# A minibinder for a NeuD family sugar O-acyltransferase

Our target was a sugar O-acyltransferase of the sialic acid O-acetyltransferase NeuD family, from Bacteroidales.

Target sequence: MKEKVVIIGGKGTAVVIAEQIYDAQIRFGKEIEVIGFAFDDPAFLGGINGWPVLCGTKEAYEKFKDDADIKFVFAMYRSDLLKERIQLRDNLNIPKERYLSFIHPTAYVAKSVRMGQANIVLANCSINCNAVLGDFNTMNTNSSIGHDTVIGNNNFIAAHTCIGSGLKIGNGNFTGLNCSLRNLIRIGDYNLIGMASNVVKDVECGKTLVGNPAHELHK

Starting minibinder, 69 residues: SFEERYRALKELFERLLALYIELMNKLQDDDDDEEAMAAARIVMEMLIAVDDEIEEMEEEAEEGEEGRR

Modelled complex:
């Protein structure tokens, strides 16, 4: 069954996801095709990287719900607005099973890995044995998860992030580019881990960390 | 004055944090922007320094209050 994909978004990672799905189709023969974007900015009505803008974000589900081959990707990310963007997604009232689950063919996913729904795993990522992921996680290009790590829901893992082994990571966390998370630490919910941070200690919830070793900012 | 300096540092912290977040979001959209990457590193170092100074001032104020007991 060929999956037809509508990307909700239009900038940055949304375009990366669209082009990697295209690569999976063209280079690897996957039965999947991006048909366009749902995006609200009128400056983009002419299209995005050769794909049409099909409708606004709020009209996407109603426009396409009756075509069972259509799957959605919610790709509107901000490091400082994660809760708001999760709420924005939920307000679209798209059933969870209508969101695309996607693993680029160049990614390694060990046979023992367990994953929920609507995870996006981009090119050259690795997920090692016995890892567990919940729902709605995004692993951007060339990021990795060590063995036996457990990750909750709604986490954004930016490109080149190295997550070690045996971690327990909660929900709604955002890493910047090229972060390192040490083996066996616990990370709670809704933390922002700044670019190139090396996190070596447990992190509670709602924290902002920067630097190497990572420094918790005390706002 | 202590109070004026403290307020200035808190305001600077807020502005630096906002700038850092915007640079992170920009780099998320375009990860080969070398100018934004260099700026993010500088702003991060400033954030840590300002945050440390604020904590030092808060600790100093707490010690002064204890000394009056």
């Amino acid at each position: 069954m060929k999956e037809k994909v509508v990307i909700i978004g239009g900038k940055g990672t949304a375009v990366v996801i669209a082009e990697q799905i295209y690569d999976a189709q063209i280079r690897f023969g996957k039965e999947i095709e991006v048909i366009g974007f749902a995006f609200d900015d009128p400056a983009f009505l002419g299209g995005i990287n050769g794909w049409p803008v099909l409708c606004g974000t709020k009209e996407a589900y109603e426009k396409f719900k009756d075509d069972a081959d259509i799957k959605f990707v919610f790709a509107m990310y901000r490091s400082d607005l994660l809760k708001e963007r999760i709420q924005l997604r939920d307000n679209l009232n798209i059933p969870k099973e209508r969101y695309l689950s996607f693993i680029h063919p160049t990614a390694y996913v060990a046979k023992s890995v367990r994953m929920g729904q609507a995870n996006i795993v981009l090119a050259n990522c690795s997920i090692n044995c016995n890892a567990v992921l919940g729902d709605f996680n995004t692993m951007n290009t060339n990021s990795s998860i060590g063995h036996d790590t457990v990750i909750g829901n709604n986490n954004f893992i930016a490109a080149h992030t190295c997550i070690g082994s045996g971690l327990k990571i909660g929900n709604g966390n955002f890493t910047g580019l090229n972060c390192s998370l040490r083996n066996l630490i616990r990370i709670g919910d809704y933390n922002l881990i700044g670019m190139a941070s090396n996190v070596v200690k447990d992190v509670e919830c709602g924290k902002t960390l920067v630097g190497n070793p990572a420094h918790e900012l005390h706002k | 004055s202590f109070e004026e300096r403290y307020r200035a540092l808190k305001e600077l912290f807020e502005r630096l944090l906002a700038l850092y977040i915007e640079l992170m979001n920009k780099l998320q959209d375009d990860d080969d922007d070398e100018e934004a990457m260099a700026a993010a590193r500088i702003v991060m170092e400033m954030l840590i320094a300002v945050d440390d100074e604020i904590e030092e001032m808060e600790e100093e104020a707490e010690e002064g209050e204890e000394g009056r007991r």

The structures and binding effects were all predicted by a model, so experiments might tell a different story.

## Candidate 1

We began with leucine in place of Gln28, which lay in the binder's first helix against the target's Phe174. This mutation was predicted to boost binding. Leucine kept that contact and added the target's Tyr77, Arg78 and Phe156, probably because a nonpolar side chain suited this largely aromatic patch better than an amide did. Although binder Glu22 lost its salt bridge to target Arg78, this candidate became the parent sequence, the design to build on and compare against.

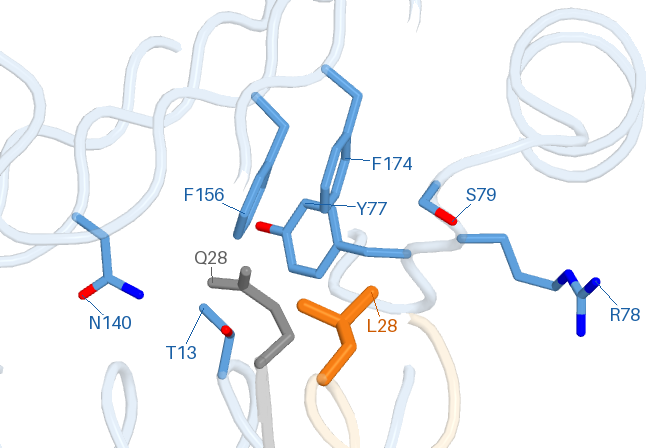
Leucine (orange) in place of Gln28 (gray), with target residues in blue, including Tyr77, Arg78, Phe156 and Phe174. These views use one predicted model apiece and draw its polar contacts as dashes; the text counts only contacts that most of the models share.

## Candidate 2

Next door came leucine in place of Asp29, which touched the target's Lys11 and shared a backbone hydrogen bond with its Gly12. Predicted binding diminished, and Asp29 stayed. Both contacts survived, so they did not explain the drop; perhaps a negative charge was more welcome beside the lysine.

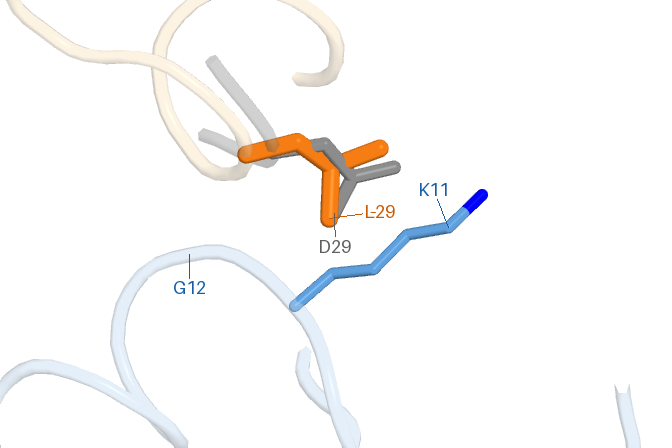
Leucine in place of Asp29, beside target Lys11 and Gly12.

## Candidate 3

Two mutations arrived together: glutamate in place of Met24, which rested on the target's Phe174, Leu192 and Gly194, and, in the second helix, threonine in place of Met44, which met the target's Val210. The pair was predicted to boost binding, and both joined the parent sequence.

Glu24 traded methionine's packing for a hydrogen bond to the backbone of target Met195, a residue that binder Ala40 now touched too. Thr44 still reached Val210. A carboxylate satisfying a backbone amide was a plausible source of the gain, but neither mutation was tried alone.

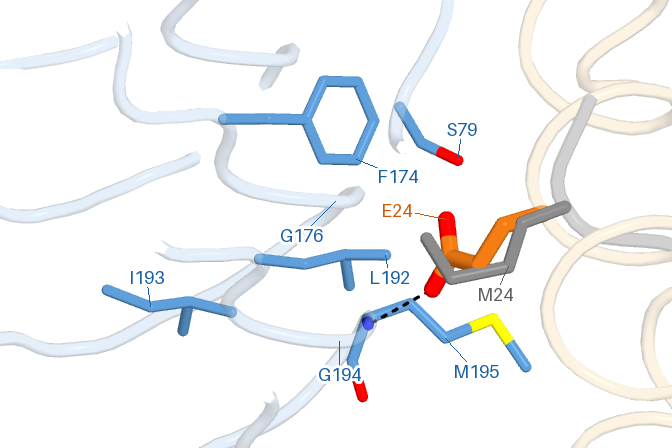
Glutamate in place of Met24, with target Phe174, Leu192, Gly194 and Met195.

## Candidate 4

Then came tyrosine in place of Leu28, whose target partners were Tyr77, Arg78, Phe156 and Phe174. Computed binding diminished sharply, and leucine remained. Tyrosine kept the aromatic neighbors and hydrogen-bonded to the backbone of Tyr77, but no longer packed against Arg78. New salt bridges elsewhere did not compensate. The long, rigid ring may have fitted poorly and shifted the binder.

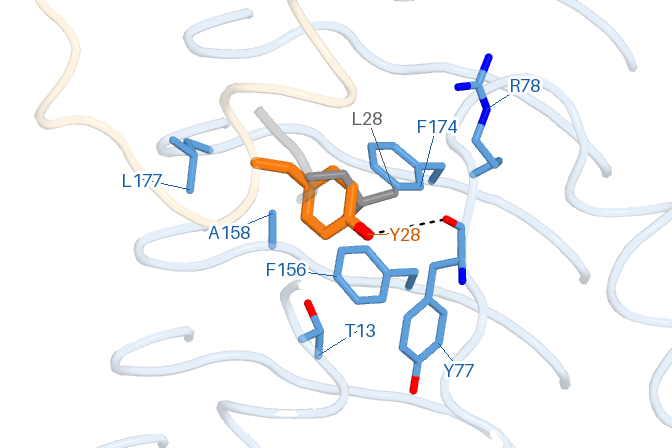
Tyrosine in place of Leu28, among target Tyr77, Arg78, Phe156 and Phe174.

## Candidate 5

Here we had glutamate in place of Phe13 and valine in place of Leu47. From the first helix, Phe13 lay across the target's Leu217, His218 and Lys219; from the second, Leu47 also met Leu217. The model predicted greatly diminished binding, so neither was kept.

Val47 still packed against Leu217, but Glu13 only grazed it, and binder Asp51 lost its hydrogen bonds to target His218. Removing nonpolar cover from the end of the target chain likely hurt, though the blame could not be divided between the mutations.

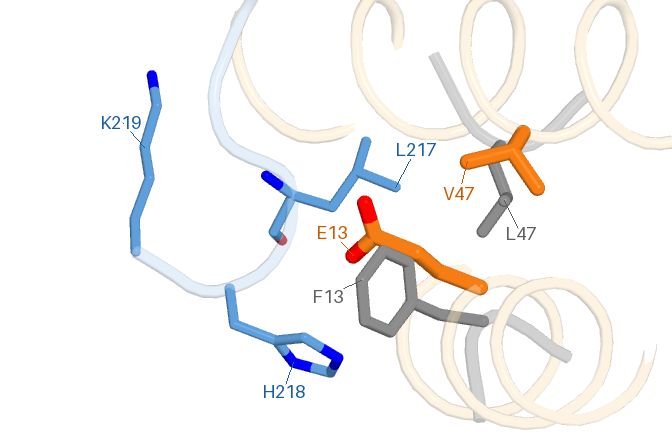
Glutamate in place of Phe13 and valine in place of Leu47, near target Leu217, His218 and Lys219.

## Candidate 6

This candidate put tyrosine in place of Glu14, which skimmed the target's Lys219, and glutamine in place of Ile48, which sat against its Val210 and His215. Together they were predicted to diminish binding and were dropped. Tyr14 remained peripheral, while Gln48 held Val210 but lost His215, and binder Asp51 lost its hydrogen bond to that histidine. This suggested, without isolating the cause, that isoleucine's branched hydrocarbon helped hold the region together.

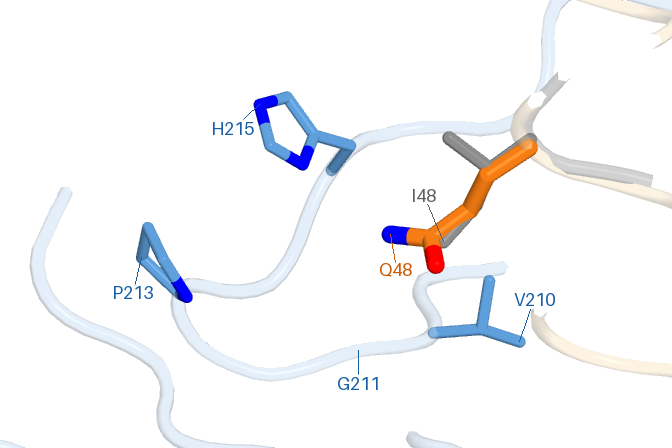
Glutamine in place of Ile48, with target Val210 and His215.

## Candidate 7

Next were methionine in place of Phe13, the ring on target residues Leu217 to Lys219, and valine in place of Glu14, at the fringe of Lys219. Modelled binding diminished, leaving the parent sequence as it was. Met13 only brushed target His218, Val14 had no lasting partner, and binder Glu55 let go of His218. Nonpolar character alone may not have replaced the broad ring, although valine could also have contributed.

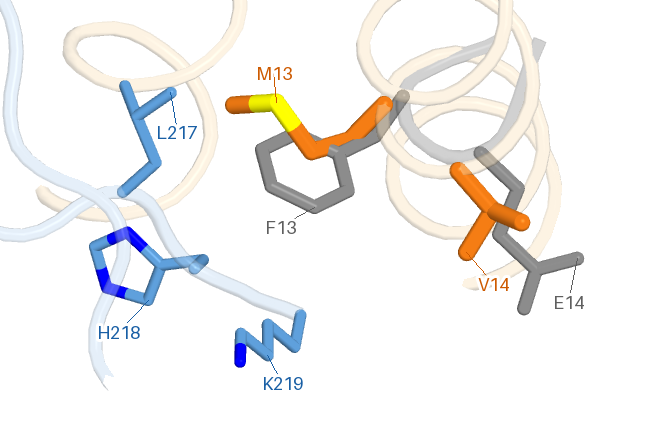
Methionine in place of Phe13 and valine in place of Glu14, near target Leu217, His218 and Lys219.

## Candidate 8

In the loop between the binder's helices, glutamate went in place of Asp31, a neighbor of the target's Leu177. Predicted binding hardly moved, and aspartate stayed. The longer side chain made only glancing contact with Leu177, suggesting that little depended on this packing.

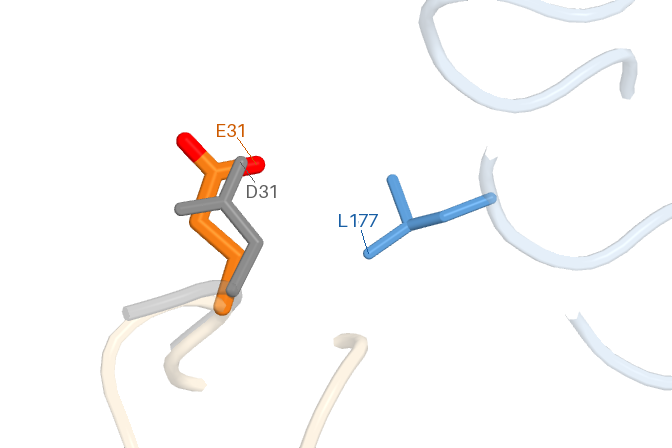
Glutamate in place of Asp31, beside target Leu177.

## Candidate 9

The second helix received lysine in place of Met37, which leaned on the target's Met195. The prediction was a boost in binding, and Lys37 entered the parent sequence. Lysine kept the Met195 contact, and binder Leu27 gained target Leu177, while Phe13 eased off target His218 and Ala40 off Met195. The contacts gave no clear reason for the gain; possibly lysine's hydrocarbon stem supplied the packing while its charged tip favored water.

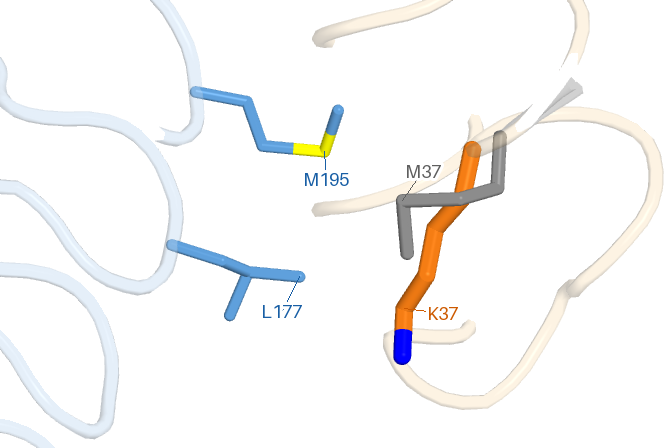
Lysine in place of Met37, with target Leu177 and Met195.

## Candidate 10

Now came phenylalanine in place of Tyr20 and asparagine in place of Ala40. Tyr20 touched the target's Gly194 and Val210 and hydrogen-bonded to the backbone of Met195, which Ala40 scarcely reached. Binding was predicted to hold level, and neither mutation was adopted. Lacking the hydroxyl, Phe20 lost the hydrogen bond but added target Leu192, while Asn40 settled against Met195. The gains and the loss may have cancelled.

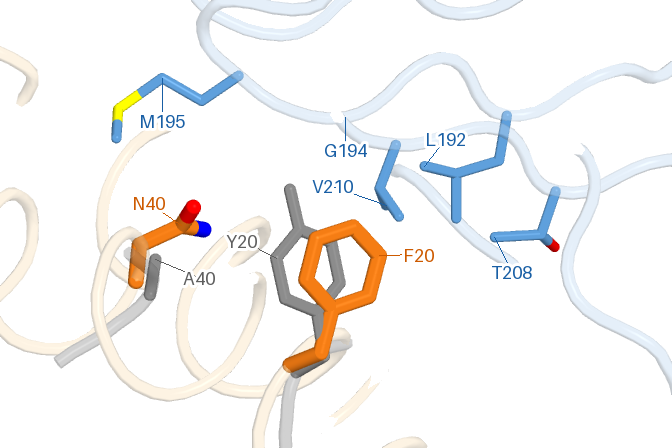
Phenylalanine in place of Tyr20 and asparagine in place of Ala40, with target Leu192, Gly194, Met195 and Val210.

## Candidate 11

Glutamate went in place of Asp52, a second-helix residue just within reach of the target's His215. Computed binding was about the same, so Asp52 remained. The extra length let glutamate rest on the histidine, apparently to little benefit.

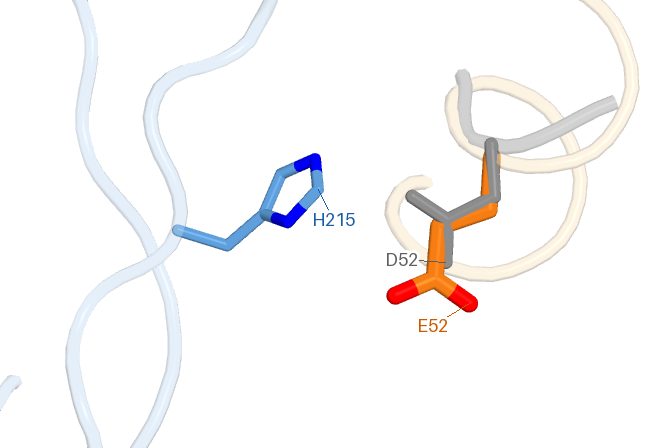
Glutamate in place of Asp52, beside target His215.

## Candidate 12

Back in the first helix, we had leucine in place of Asn25, which lay against the target's Arg78 and hydrogen-bonded to Ser79, its backbone included, and to Asp80. This was predicted to diminish binding severely and was discarded. The model could no longer place the binder reliably. Leucine is close to asparagine in size, but its side chain cannot form hydrogen bonds, so losing that network was the likely cause.

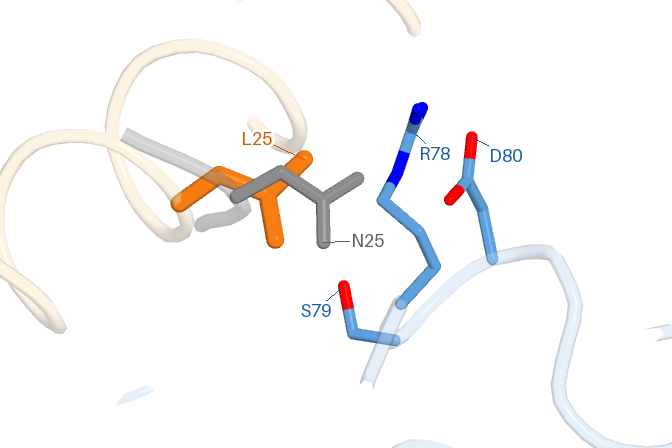
Leucine in place of Asn25, with target Arg78, Ser79 and Asp80.

## Candidate 13

This time it was proline in place of Ala49, in the second helix and without a steady target partner. Predicted binding was essentially unchanged, and alanine stayed. Proline found no partner either. It often disrupts helices, so this result was no assurance about folding.

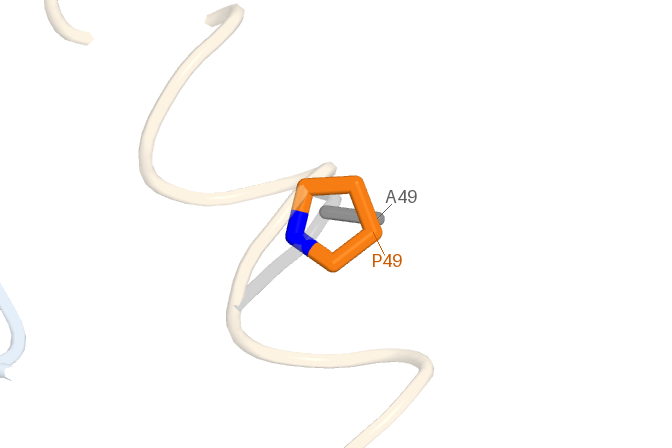
Proline in place of Ala49, with no target residue near enough to draw.

## Candidate 14

We then saw tryptophan in place of Leu28, amid the target's Tyr77, Arg78, Phe156 and Phe174. Expected binding diminished steeply, and the parent sequence kept leucine. No trustworthy binding arrangement emerged. Taken with tyrosine, this suggested that the patch accommodated large rings poorly.

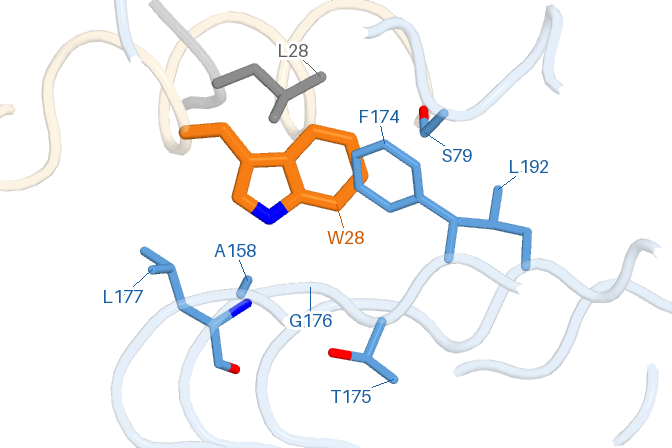
Tryptophan in place of Leu28, with target Ser79, Phe174, Leu177 and Leu192.

## Candidate 15

Glutamate in place of Asp31, the loop residue on target Leu177, returned with Lys37 now present. The model saw no real change in binding, and the mutation was left behind. Glutamate kept the contact, consistent with either acid serving here.

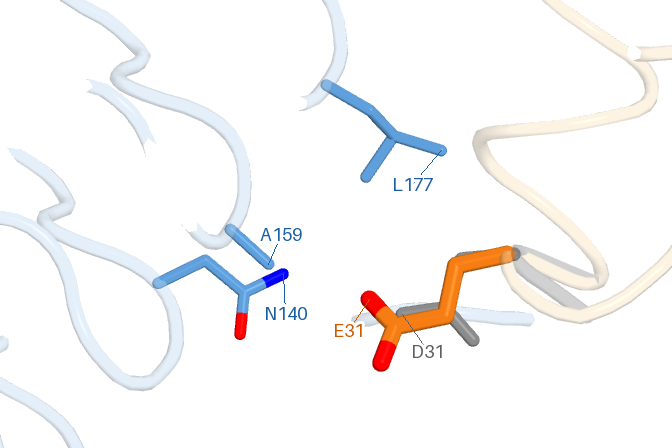
Glutamate in place of Asp31, with target Asn140, Ala159 and Leu177.

## Candidate 16

Aspartate came in place of Glu14, which by now had no stable contact with the target. Modelled binding stayed level, and Glu14 was retained. The shorter acid also went unpartnered, presumably leaving the interface undisturbed.

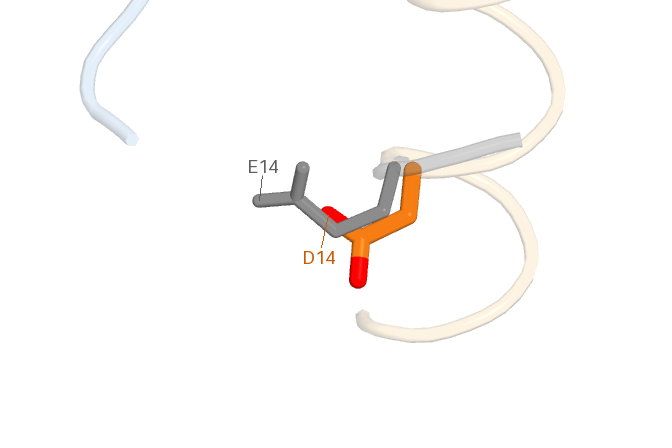
Aspartate in place of Glu14, with no target residue in drawing range.

## Candidate 17

Arginine in place of Glu45 reversed a charge at a second-helix position that did not steadily touch the target. Binding was predicted to stay much the same, and glutamate remained. Arginine formed no lasting contact, so the charge was probably too remote to matter.

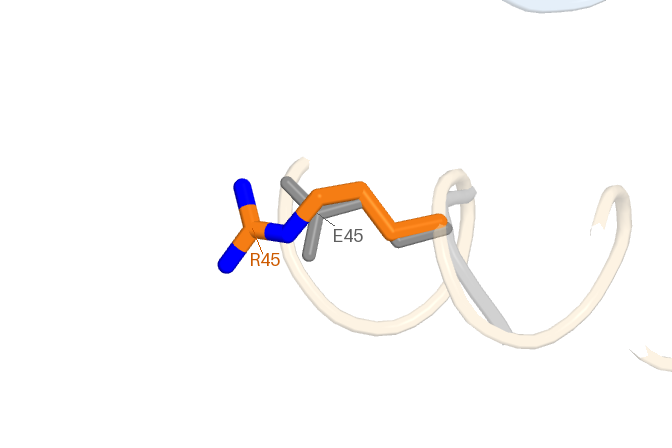
Arginine in place of Glu45, with no target residue close enough to show.

## Candidate 18

This candidate combined glycine in place of Ser1, at the binder's free end, with glutamate in place of Asp31, against target Leu177. Predicted binding was comparable, and neither was carried forward. Gly1 stayed unengaged and Glu31 kept Leu177; contact shifts elsewhere apparently had little net effect.

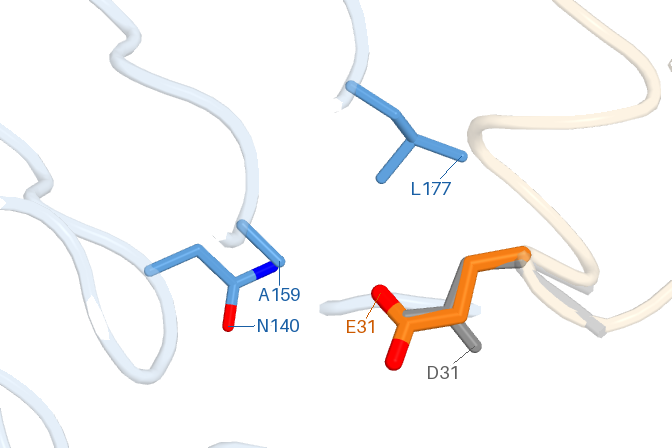
Glutamate in place of Asp31, near target Asn140, Ala159 and Leu177.

## What the predictions favored

The best design was candidate 9, carrying Leu28, Glu24, Thr44 and Lys37. Together these were predicted to boost binding greatly over the start, with a confidently modelled interface.

Final sequence: SFEERYRALKELFERLLALYIELENKLLDDDDDEEAKAAARIVTEMLIAVDDEIEEMEEEAEEGEEGRR

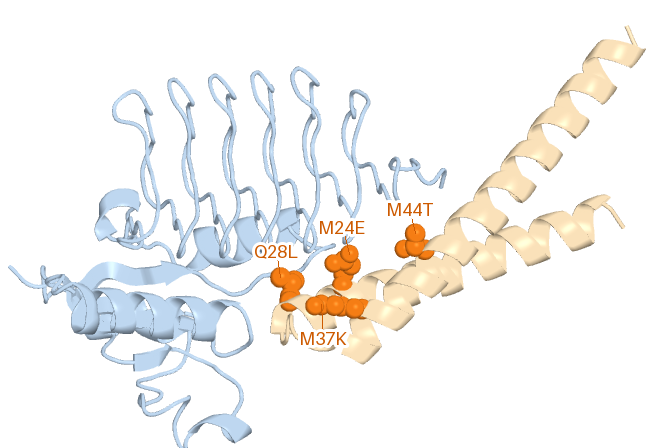
The final complex, with the target pale blue, the binder pale orange and the mutated side chains as orange spheres.

So what did this target want? On the binder's first helix, the predictions favored a compact nonpolar leucine at 28 for the target's aromatic patch, and a hydrogen-bonding asparagine at 25 for its Ser79 and Asp80. Binder Tyr20 and Glu24 bonded to the backbone of target Met195, though the tyrosine's hydroxyl was dispensable alongside Asn40. Aspartate outdid leucine at binder position 29, and lysine outdid methionine at 37.

Along the target's stretch from Val210 to Lys219, they favored keeping the binder's aromatic Phe13 and nonpolar Leu47 and Ile48, judging from paired mutations, with Asp51 and Glu55 hydrogen-bonding to the target's histidines. The single mutations at binder positions 14, 31, 45, 49 and 52 mattered little. What the predictions most disfavored was a large ring at 28, leucine at 25, and glutamate at 13 combined with valine at 47.